The site on this DUF2958 domain-containing protein, from an unclassified Chryseobacterium, posed a problem of mixed chemistry. A binder had to cover aromatic rings and proline-containing loops while accommodating nearby charges and polar backbone groups.

Target sequence: MKLITETLEARFAETGSQGDEENPLIIARFFNPCGPQTWYATEYDPATRICFGYVTGMGFDEWGSFSIDELEALKLPFGLTIERDCYFEEIRFNDLDE

Starting minibinder, 82 residues: SPEAEEEARLMAKGEEVLEKLMGMEGPSDADIMAVLKGMTEPEVIALLRAAHVKGAYDEQITKVALKKLAILRKEREAAANQ

Predicted starting complex, target first:
């Protein structure tokens, strides 16, 4: 599944760097439909296709970088892939309940 | 488009089934599997999505849904080999 749409790329570019934000804006959510893993993206570099964000469900919850190319390449059972949450609405990190 | 309409119907089906499952108190895996009776592969996939976007990740629902997909995949492959 395509994880970064033209709309998302523009929104990440409009928002820019959030490195100095204590409570950054989460712009996108990606998830594993076969397991607990979730990627909350706050920043995206279109040149490298690397996001920065908050990753949950890996046995730890942690801020870090993750590659969109690596996520798009993951093959899950039954032909499933990592998915973009099409219901996701932007939210500040501190307002996450999950 | 017909494809967009089908996606909307599948999404609504997944949400409907998820709501039914979330209304059950302490269901067994067999109780959940019974609710999935008659669902197609695309409908079970829609439930998996709903379980990840409409609510918190539910380990039991995800496990049973994946088992249902394995059963349906096996049935489809058996039919294709005839």
């Amino acid at each position: 599944m395509k994880l970064i749409t033209e709309t998302l790329e523009a929104r990440f570019a409009e928002t820019g760097s959030q490195g100095d934000e204590e409570n950054p804006l989460i712009i996108a959510r990606f998830f594993n439909p076969c397991g607990p893993q979730t990627w909350y993206a706050t920043e995206y570099d279109p040149a490298t296709r690397i996001c920065f964000g908050y990753v949950t469900g890996m046995g730890f919850d942690e801020w870090g970088s993750f590659s969109i190319d690596e996520l798009e390449a993951l093959k899950l059972p039954f032909g499933l892939t990592i998915e973009r949450d099409c219901y996701f609405e932007e939210i500040r990190f501190n307002d996450l309940d999950e | 488009s017909p494809e967009a309409e089908e996606e909307a119907r599948l999404m609504a089906k997944g949400e409907e089934v998820l709501e039914k499952l979330m209304g059950m108190e302490g269901p067994s895996d067999a109780d959940i599997m019974a609710v999935l009776k008659g669902m197609t592969e695309p409908e079970v996939i829609a439930l998996l999505r709903a379980a990840h976007v409409k609510g918190a990740y539910d380990e039991q629902i995800t496990k049973v849904a994946l088992k249902k997909l394995a059963i349906l995949r096996k049935e489809r492959e058996a039919a294709a080999n005839q």

All structures and outcomes were computed, and none was measured in an assay. Each candidate carried mutations in the binder and was compared with its parent, the best design up to that point.

## Candidate 1

His52→Gln altered a helix 3 residue that lay against target Phe31 and Pro33 and hydrogen-bonded to Arg29, Asn32 and Gly35. On this prediction, the mutation would make binding weaker. Glutamine kept those hydrogen bonds and added another to target Arg29 but lost Pro33, suggesting that the ring's packing mattered.

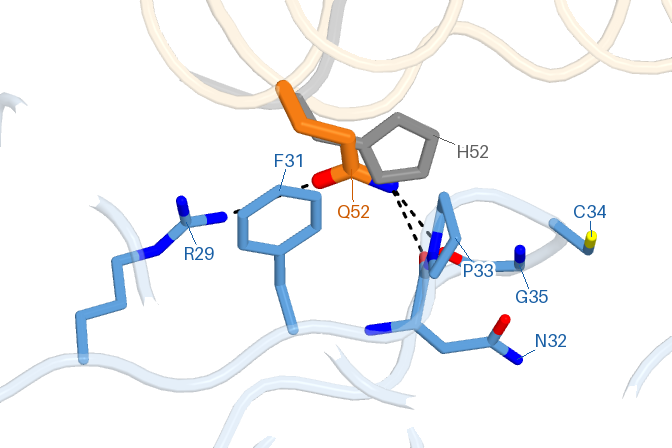
His52→Gln (old side chain gray, new orange) beside target Arg29, Phe31 and Pro33 (blue). Each close-up shows one of several predicted models, with close polar atoms joined by dashes; a bond that most other predictions lack is treated as absent in the text.

## Candidate 2

Arg49→Thr/Leu66→Trp replaced the salt-bridge partner of target Glu83 and a helix 4 leucine touching target Cys34 and Phe78. With these mutations, predicted affinity fell sharply. No reliable pose emerged, so charge loss and crowding by tryptophan both remained possible causes.

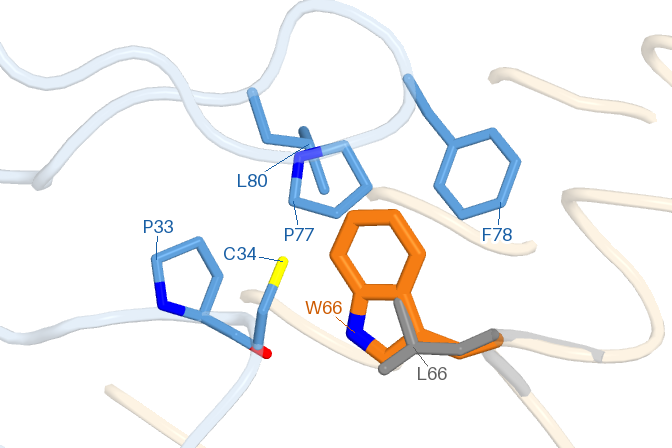
Leu66→Trp superimposed on the parent's pose, near target Cys34 and Phe78.

## Candidate 3

Lys54→Phe/Leu69→Trp changed residues resting on target Tyr87 and Phe78, respectively. Bearing these substitutions, the binder was predicted to bind far less strongly. It could not be placed with confidence, perhaps because one or both rings lacked room.

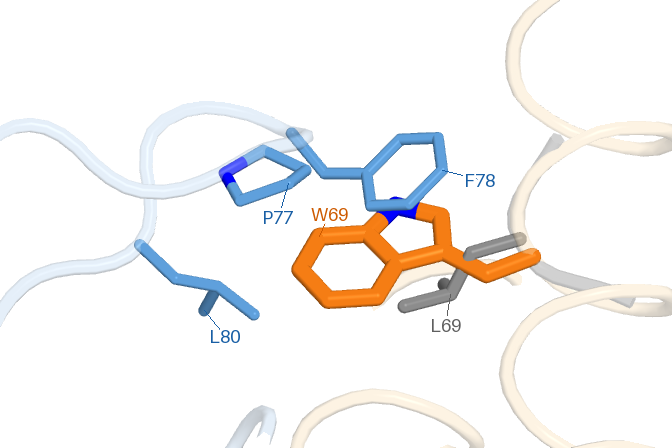
Leu69→Trp superimposed on the parent's pose, near target Pro77, Phe78 and Leu80.

## Candidate 4

His52→Phe/Thr62→Leu replaced the hydrogen-bonding histidine and a helix 4 threonine touching target Cys34. Carrying both, the binder was severely impaired in modelled binding relative to the parent. It adopted a different pose, with Phe52 on target Cys34 and both new residues on target Phe78. Phenylalanine's side chain cannot donate hydrogen bonds, which may have contributed to the shift.

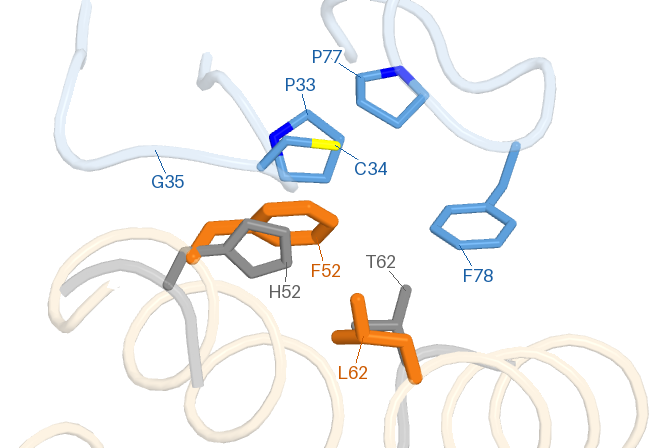
His52→Phe/Thr62→Leu near target Cys34 and Phe78, with the parent overlaid on the new pose.

## Candidate 5

His52→Arg/Val53→Ile changed the same histidine and its neighbor, which contacted target Phe31, Asp85 and Tyr87. Predicted affinity stayed about the same, and the parent was retained. Arg52 added hydrogen bonds to target Pro36, Gln37 and Thr38 but approached the like-charged Arg29, while Ile53 lost target Asp85. Gains and costs may have cancelled.

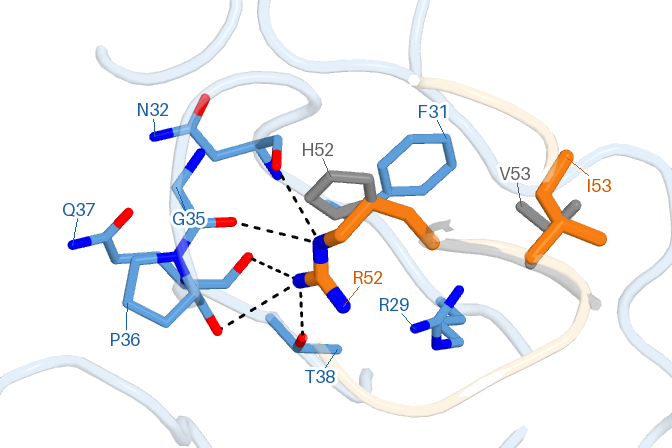
His52→Arg/Val53→Ile with target Arg29, Phe31, Gln37 and Thr38.

## Candidate 6

Met11→Val/Leu69→Tyr altered a helix 1 contact with target Tyr87 and a helix 4 contact with target Phe78. The predicted effect was weaker binding. Both contacts persisted, but binder His52 traded target Pro33 for Pro36, and binder Val53 left target Phe31 and Asp85. The new shapes may have fitted less well.

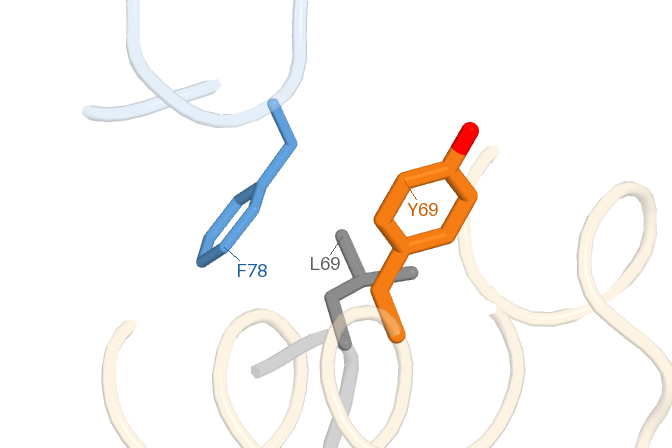
Leu69→Tyr beside target Phe78.

## Candidate 7

Arg49→Ser/Tyr57→Phe changed the partner of target Glu83 and a loop tyrosine lying on target Gly35 and Pro36. On this prediction, the pair would leave binding essentially no different, and it was not carried forward. Ser49 touched target Phe31 and hydrogen-bonded to Glu83, while Phe57 kept the tyrosine's contacts. Neither the salt bridge nor the tyrosine hydroxyl appeared essential.

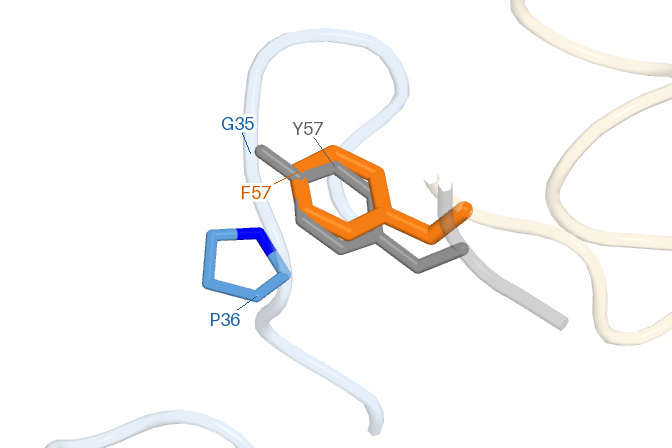
Tyr57→Phe beside target Gly35 and Pro36.

## Candidate 8

Arg49→Lys/Val53→Lys replaced the arginine paired with target Glu83 and the valine against target Phe31, Asp85 and Tyr87. With both lysines present, computed affinity dropped steeply. The salt bridge survived, but Lys53 reached only target Tyr87. A long, charged chain in the valine's place was the likelier problem.

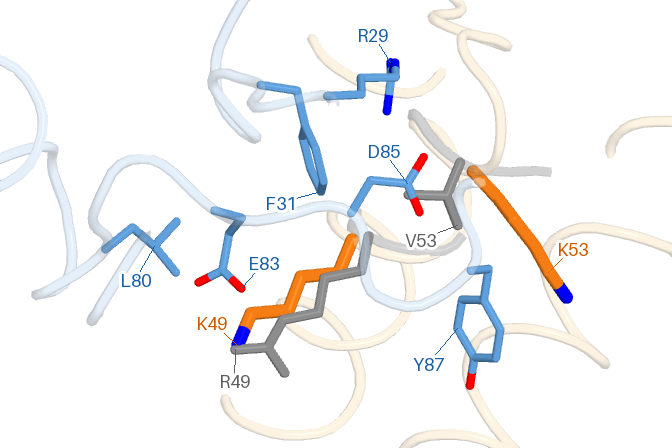
Arg49→Lys/Val53→Lys with target Phe31, Glu83, Asp85 and Tyr87.

## Candidate 9

His52→Asn/Tyr57→Asn removed two rings that contacted the target stretch from Phe31 to Pro36. So substituted, the binder was expected to bind much less strongly. Its placement was uncertain, and the small amides probably could not supply the same packing.

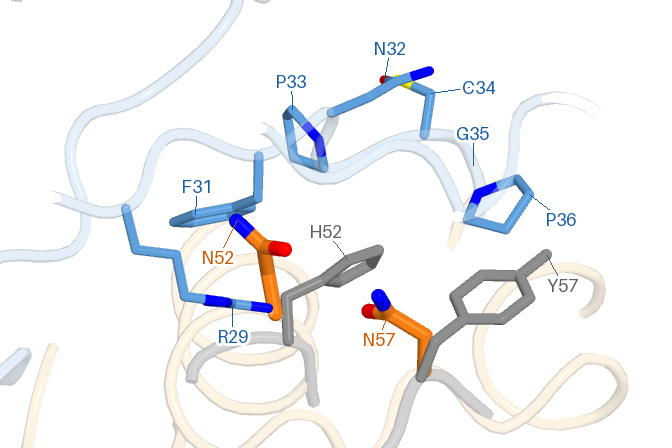
His52→Asn/Tyr57→Asn superimposed on the parent's pose, along target Phe31 to Pro36.

## Candidate 10

Tyr57→Phe/Leu69→Tyr changed the residue on target Gly35 and Pro36 and a leucine on target Phe78. Relative to the parent, this binder was greatly impaired in predicted binding. Both positions kept their partners, although binder Val53 again lost target Phe31 and Asp85. Phe57 had been tolerated in candidate 7, making Tyr69 the stronger suspect, but the contacts offered no clear explanation.

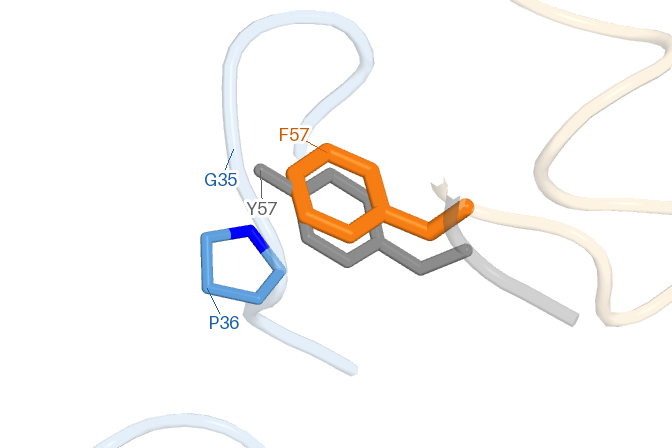
Tyr57→Phe with target Gly35 and Pro36.

## Candidate 11

Val53→Leu/Leu66→Phe enlarged the valine on target Phe31, Asp85 and Tyr87 and the leucine on target Cys34 and Phe78. Predicted affinity went down markedly. Those contacts remained, but binder Thr62 lost target Cys34, hinting that extra bulk disturbed a close fit.

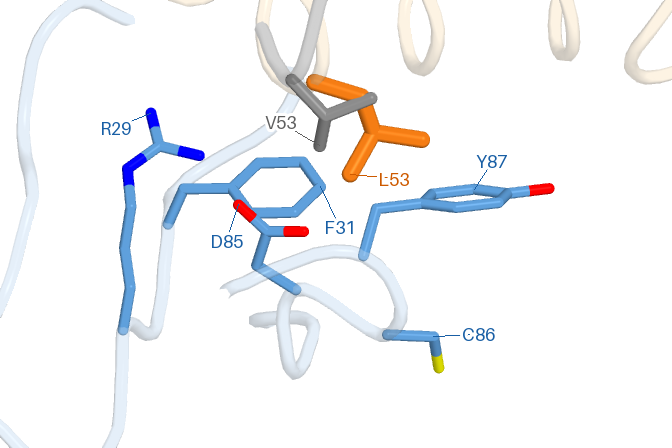
Val53→Leu with target Phe31, Asp85 and Tyr87.

## Candidate 12

Ala70→Leu/Arg73→Glu altered two helix 4 residues touching target Phe78, whose backbone also accepted a hydrogen bond from the arginine. The expected effect was stronger binding, and this candidate became the parent. Both new residues contacted target Phe78, without the hydrogen bond. Added nonpolar surface or the changed charge might have helped, but their effects were not separated.

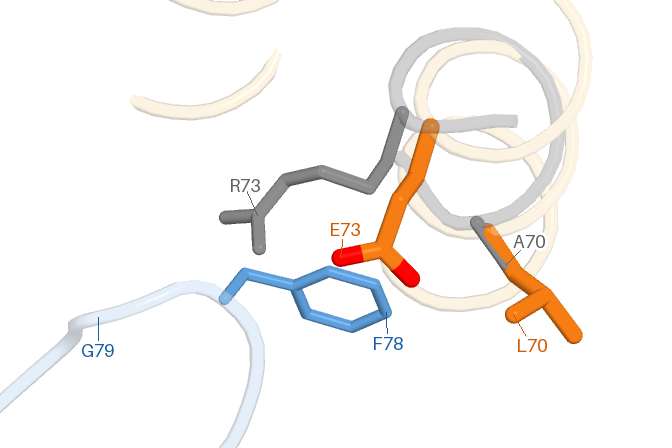
Ala70→Leu/Arg73→Glu beside target Phe78 and Gly79.

## Candidate 13

Met11→Asp/Thr62→Leu changed residues contacting target Tyr87 and Cys34, respectively. On this prediction, the pair would make binding much weaker. Asp11 made no lasting contact, while Leu62 touched target Cys34 and Gly35. Binder Lys54 lost target Tyr87, and binder Tyr57 lost target Gly35. Uncovering the target tyrosine and crowding the loop were both plausible costs.

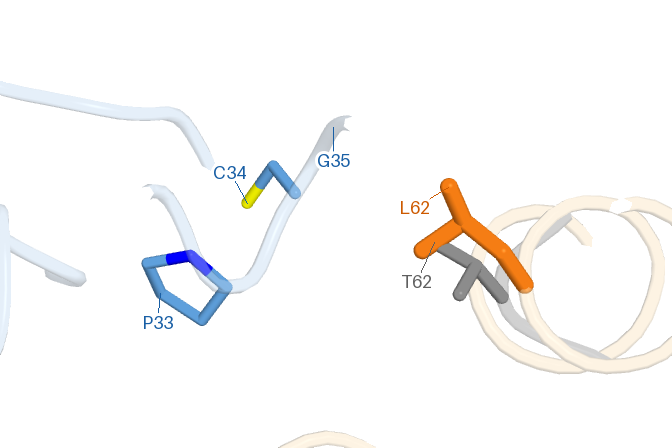
Thr62→Leu with target Pro33, Cys34 and Gly35.

## Candidate 14

Val53→Lys/Lys54→Asp replaced adjacent helix 3 residues that both touched target Tyr87. With these mutations, modelled affinity plunged. Lys53 had no stable partner and Asp54 only grazed target Arg29, consistent with a need for nonpolar packing here.

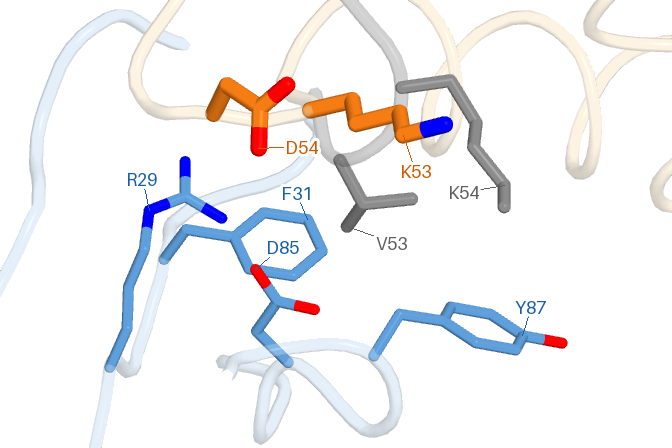
Val53→Lys/Lys54→Asp with target Arg29, Phe31, Asp85 and Tyr87.

## Candidate 15

Leu48→Ala/Lys54→Arg changed a helix 3 leucine at the fringe of target Pro33 and Leu80, and the lysine on target Tyr87. Bearing both, the binder was predicted to bind less strongly. Arg54 kept its partner, Ala48 only brushed target Pro33, and binder His52 lost a hydrogen bond to that proline's backbone. The leucine may have supported nearby packing.

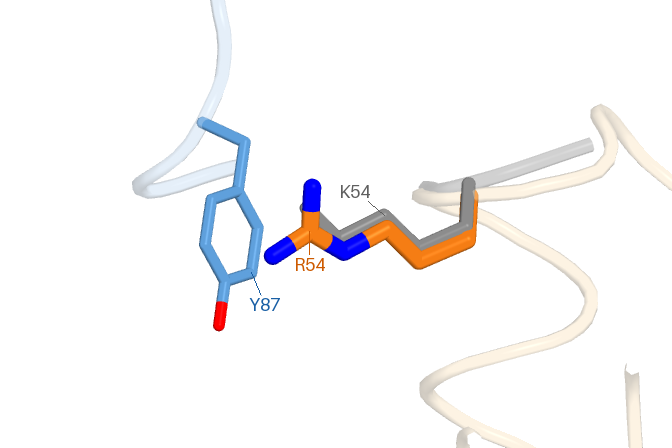
Lys54→Arg beside target Tyr87.

## Candidate 16

Leu48→Val/Tyr57→Leu shortened the same peripheral leucine and replaced the ring on target Gly35 and Pro36. Carrying the pair, the binder fell far below the parent in computed binding. No dependable pose was obtained. Loss of the flat ring, or valine's lower helix propensity, could have been responsible.

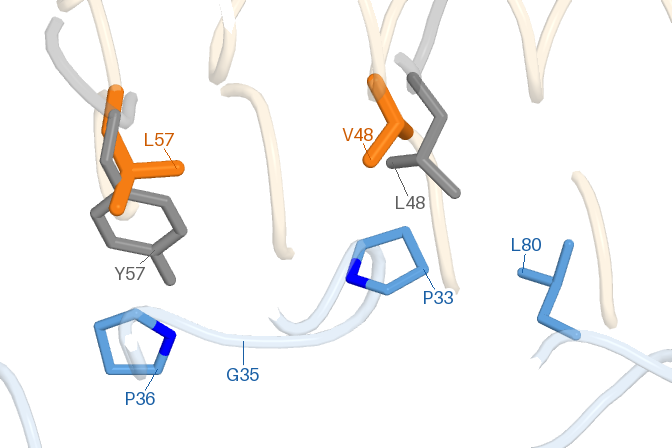
Leu48→Val/Tyr57→Leu with target Pro33, Gly35, Pro36 and Leu80.

## Candidate 17

Glu19→Ala/Leu70→Ala changed a helix 1 residue lacking persistent target contact and restored the alanine facing target Phe78. Predicted affinity went up, making this the new parent. Ala19 still had no steady partner, and Ala70 still touched target Phe78. The contacts did not explain the gain, since binder His52 even lost its hydrogen bond to target Pro33, but Leu70 was evidently dispensable.

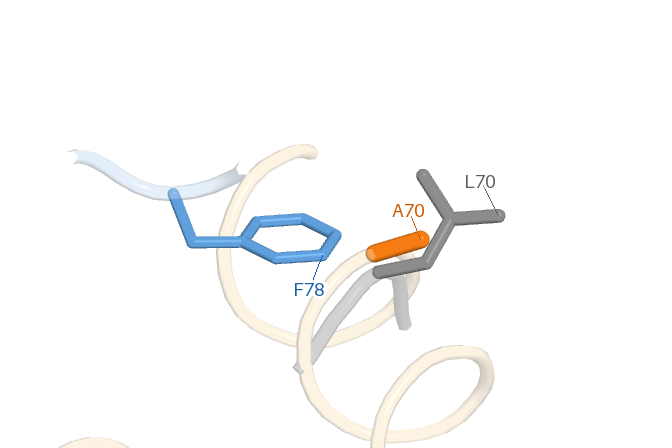
Leu70→Ala beside target Phe78.

## Candidate 18

Glu15→Phe replaced another helix 1 glutamate with no consistent target contact. The predicted effect was stronger binding, and the mutation was kept. Phe15 packed against target Tyr87, which binder Lys54 no longer touched. Target Phe31 gained binder Arg49, target Asn32 and Pro36 gained packing from binder His52, and binder Val53 lost target Phe31 and Asp85. The new aromatic contact probably drove the improvement.

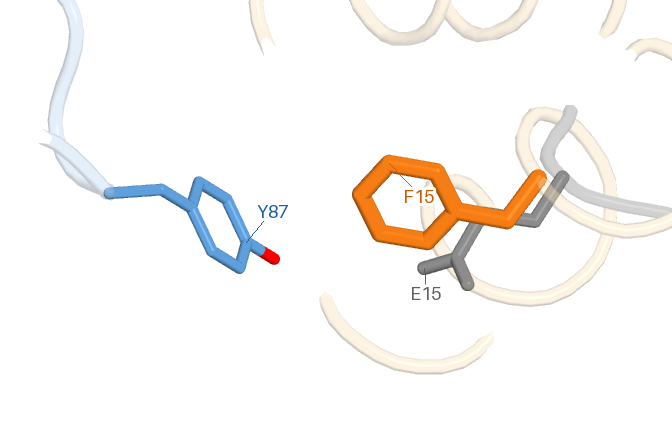
Glu15→Phe beside target Tyr87.

## Candidate 19

Leu48→Trp/Tyr57→Trp enlarged the leucine skirting target Pro33 and Leu80 and the tyrosine on target Gly35 and Pro36. On this prediction, the pair would make binding far weaker. The complex could not be modelled reliably, possibly because one or both indoles were too large.

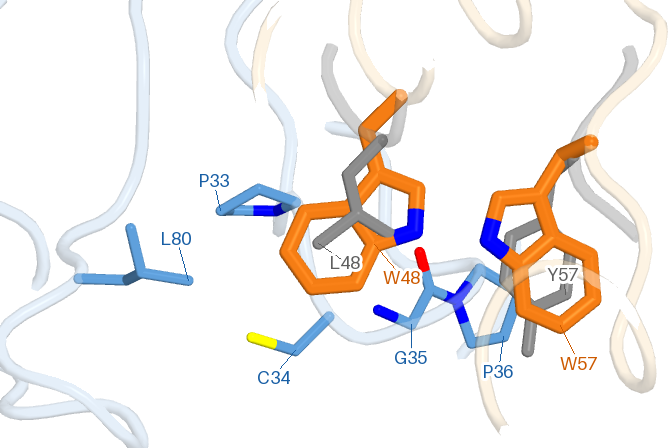
Leu48→Trp/Tyr57→Trp with target Pro33, Gly35, Pro36 and Leu80.

## Preferences of the site

Candidate 18 was the best design overall, differing from the start by Glu15→Phe/Glu19→Ala/Arg73→Glu. Its interface was confidently modelled, and its predicted binding was far stronger than that of the starting binder.

Final sequence: SPEAEEEARLMAKGFEVLAKLMGMEGPSDADIMAVLKGMTEPEVIALLRAAHVKGAYDEQITKVALKKLAILEKEREAAANQ

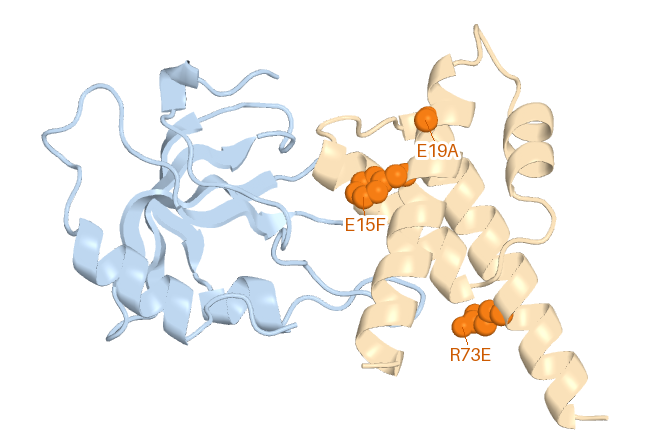
The final complex, with the target pale blue, the binder pale orange and side chains that differ from the start as orange spheres.

The predictions favored a binder that covered three patches. Along target Phe31 to Pro36, binder position 52 needed both packing and hydrogen bonding, which histidine supplied, although arginine was tolerated alongside Ile53. Tyrosine, or possibly phenylalanine, suited position 57, and the small Thr62 lay against target Cys34.

Around target Tyr87, the preferred cover was nonpolar, comprising binder Met11, an aromatic Phe15 and a compact Val53. Nearby, target Glu83 accepted a salt bridge or, in one pairing, a hydrogen bond from binder position 49. On the third patch, binder Leu66, Leu69, Ala70 and Glu73 surrounded target Phe78, while binder Ile45 covered target Leu80.

Most mutations came in pairs, so individual liabilities remained inferences. With that caveat, the predictions favored avoiding aromatic residues at binder positions 66 and 69, leucine at 62, charges at 11 and 53, a purely nonpolar ring at 52, and loss of the ring at 57.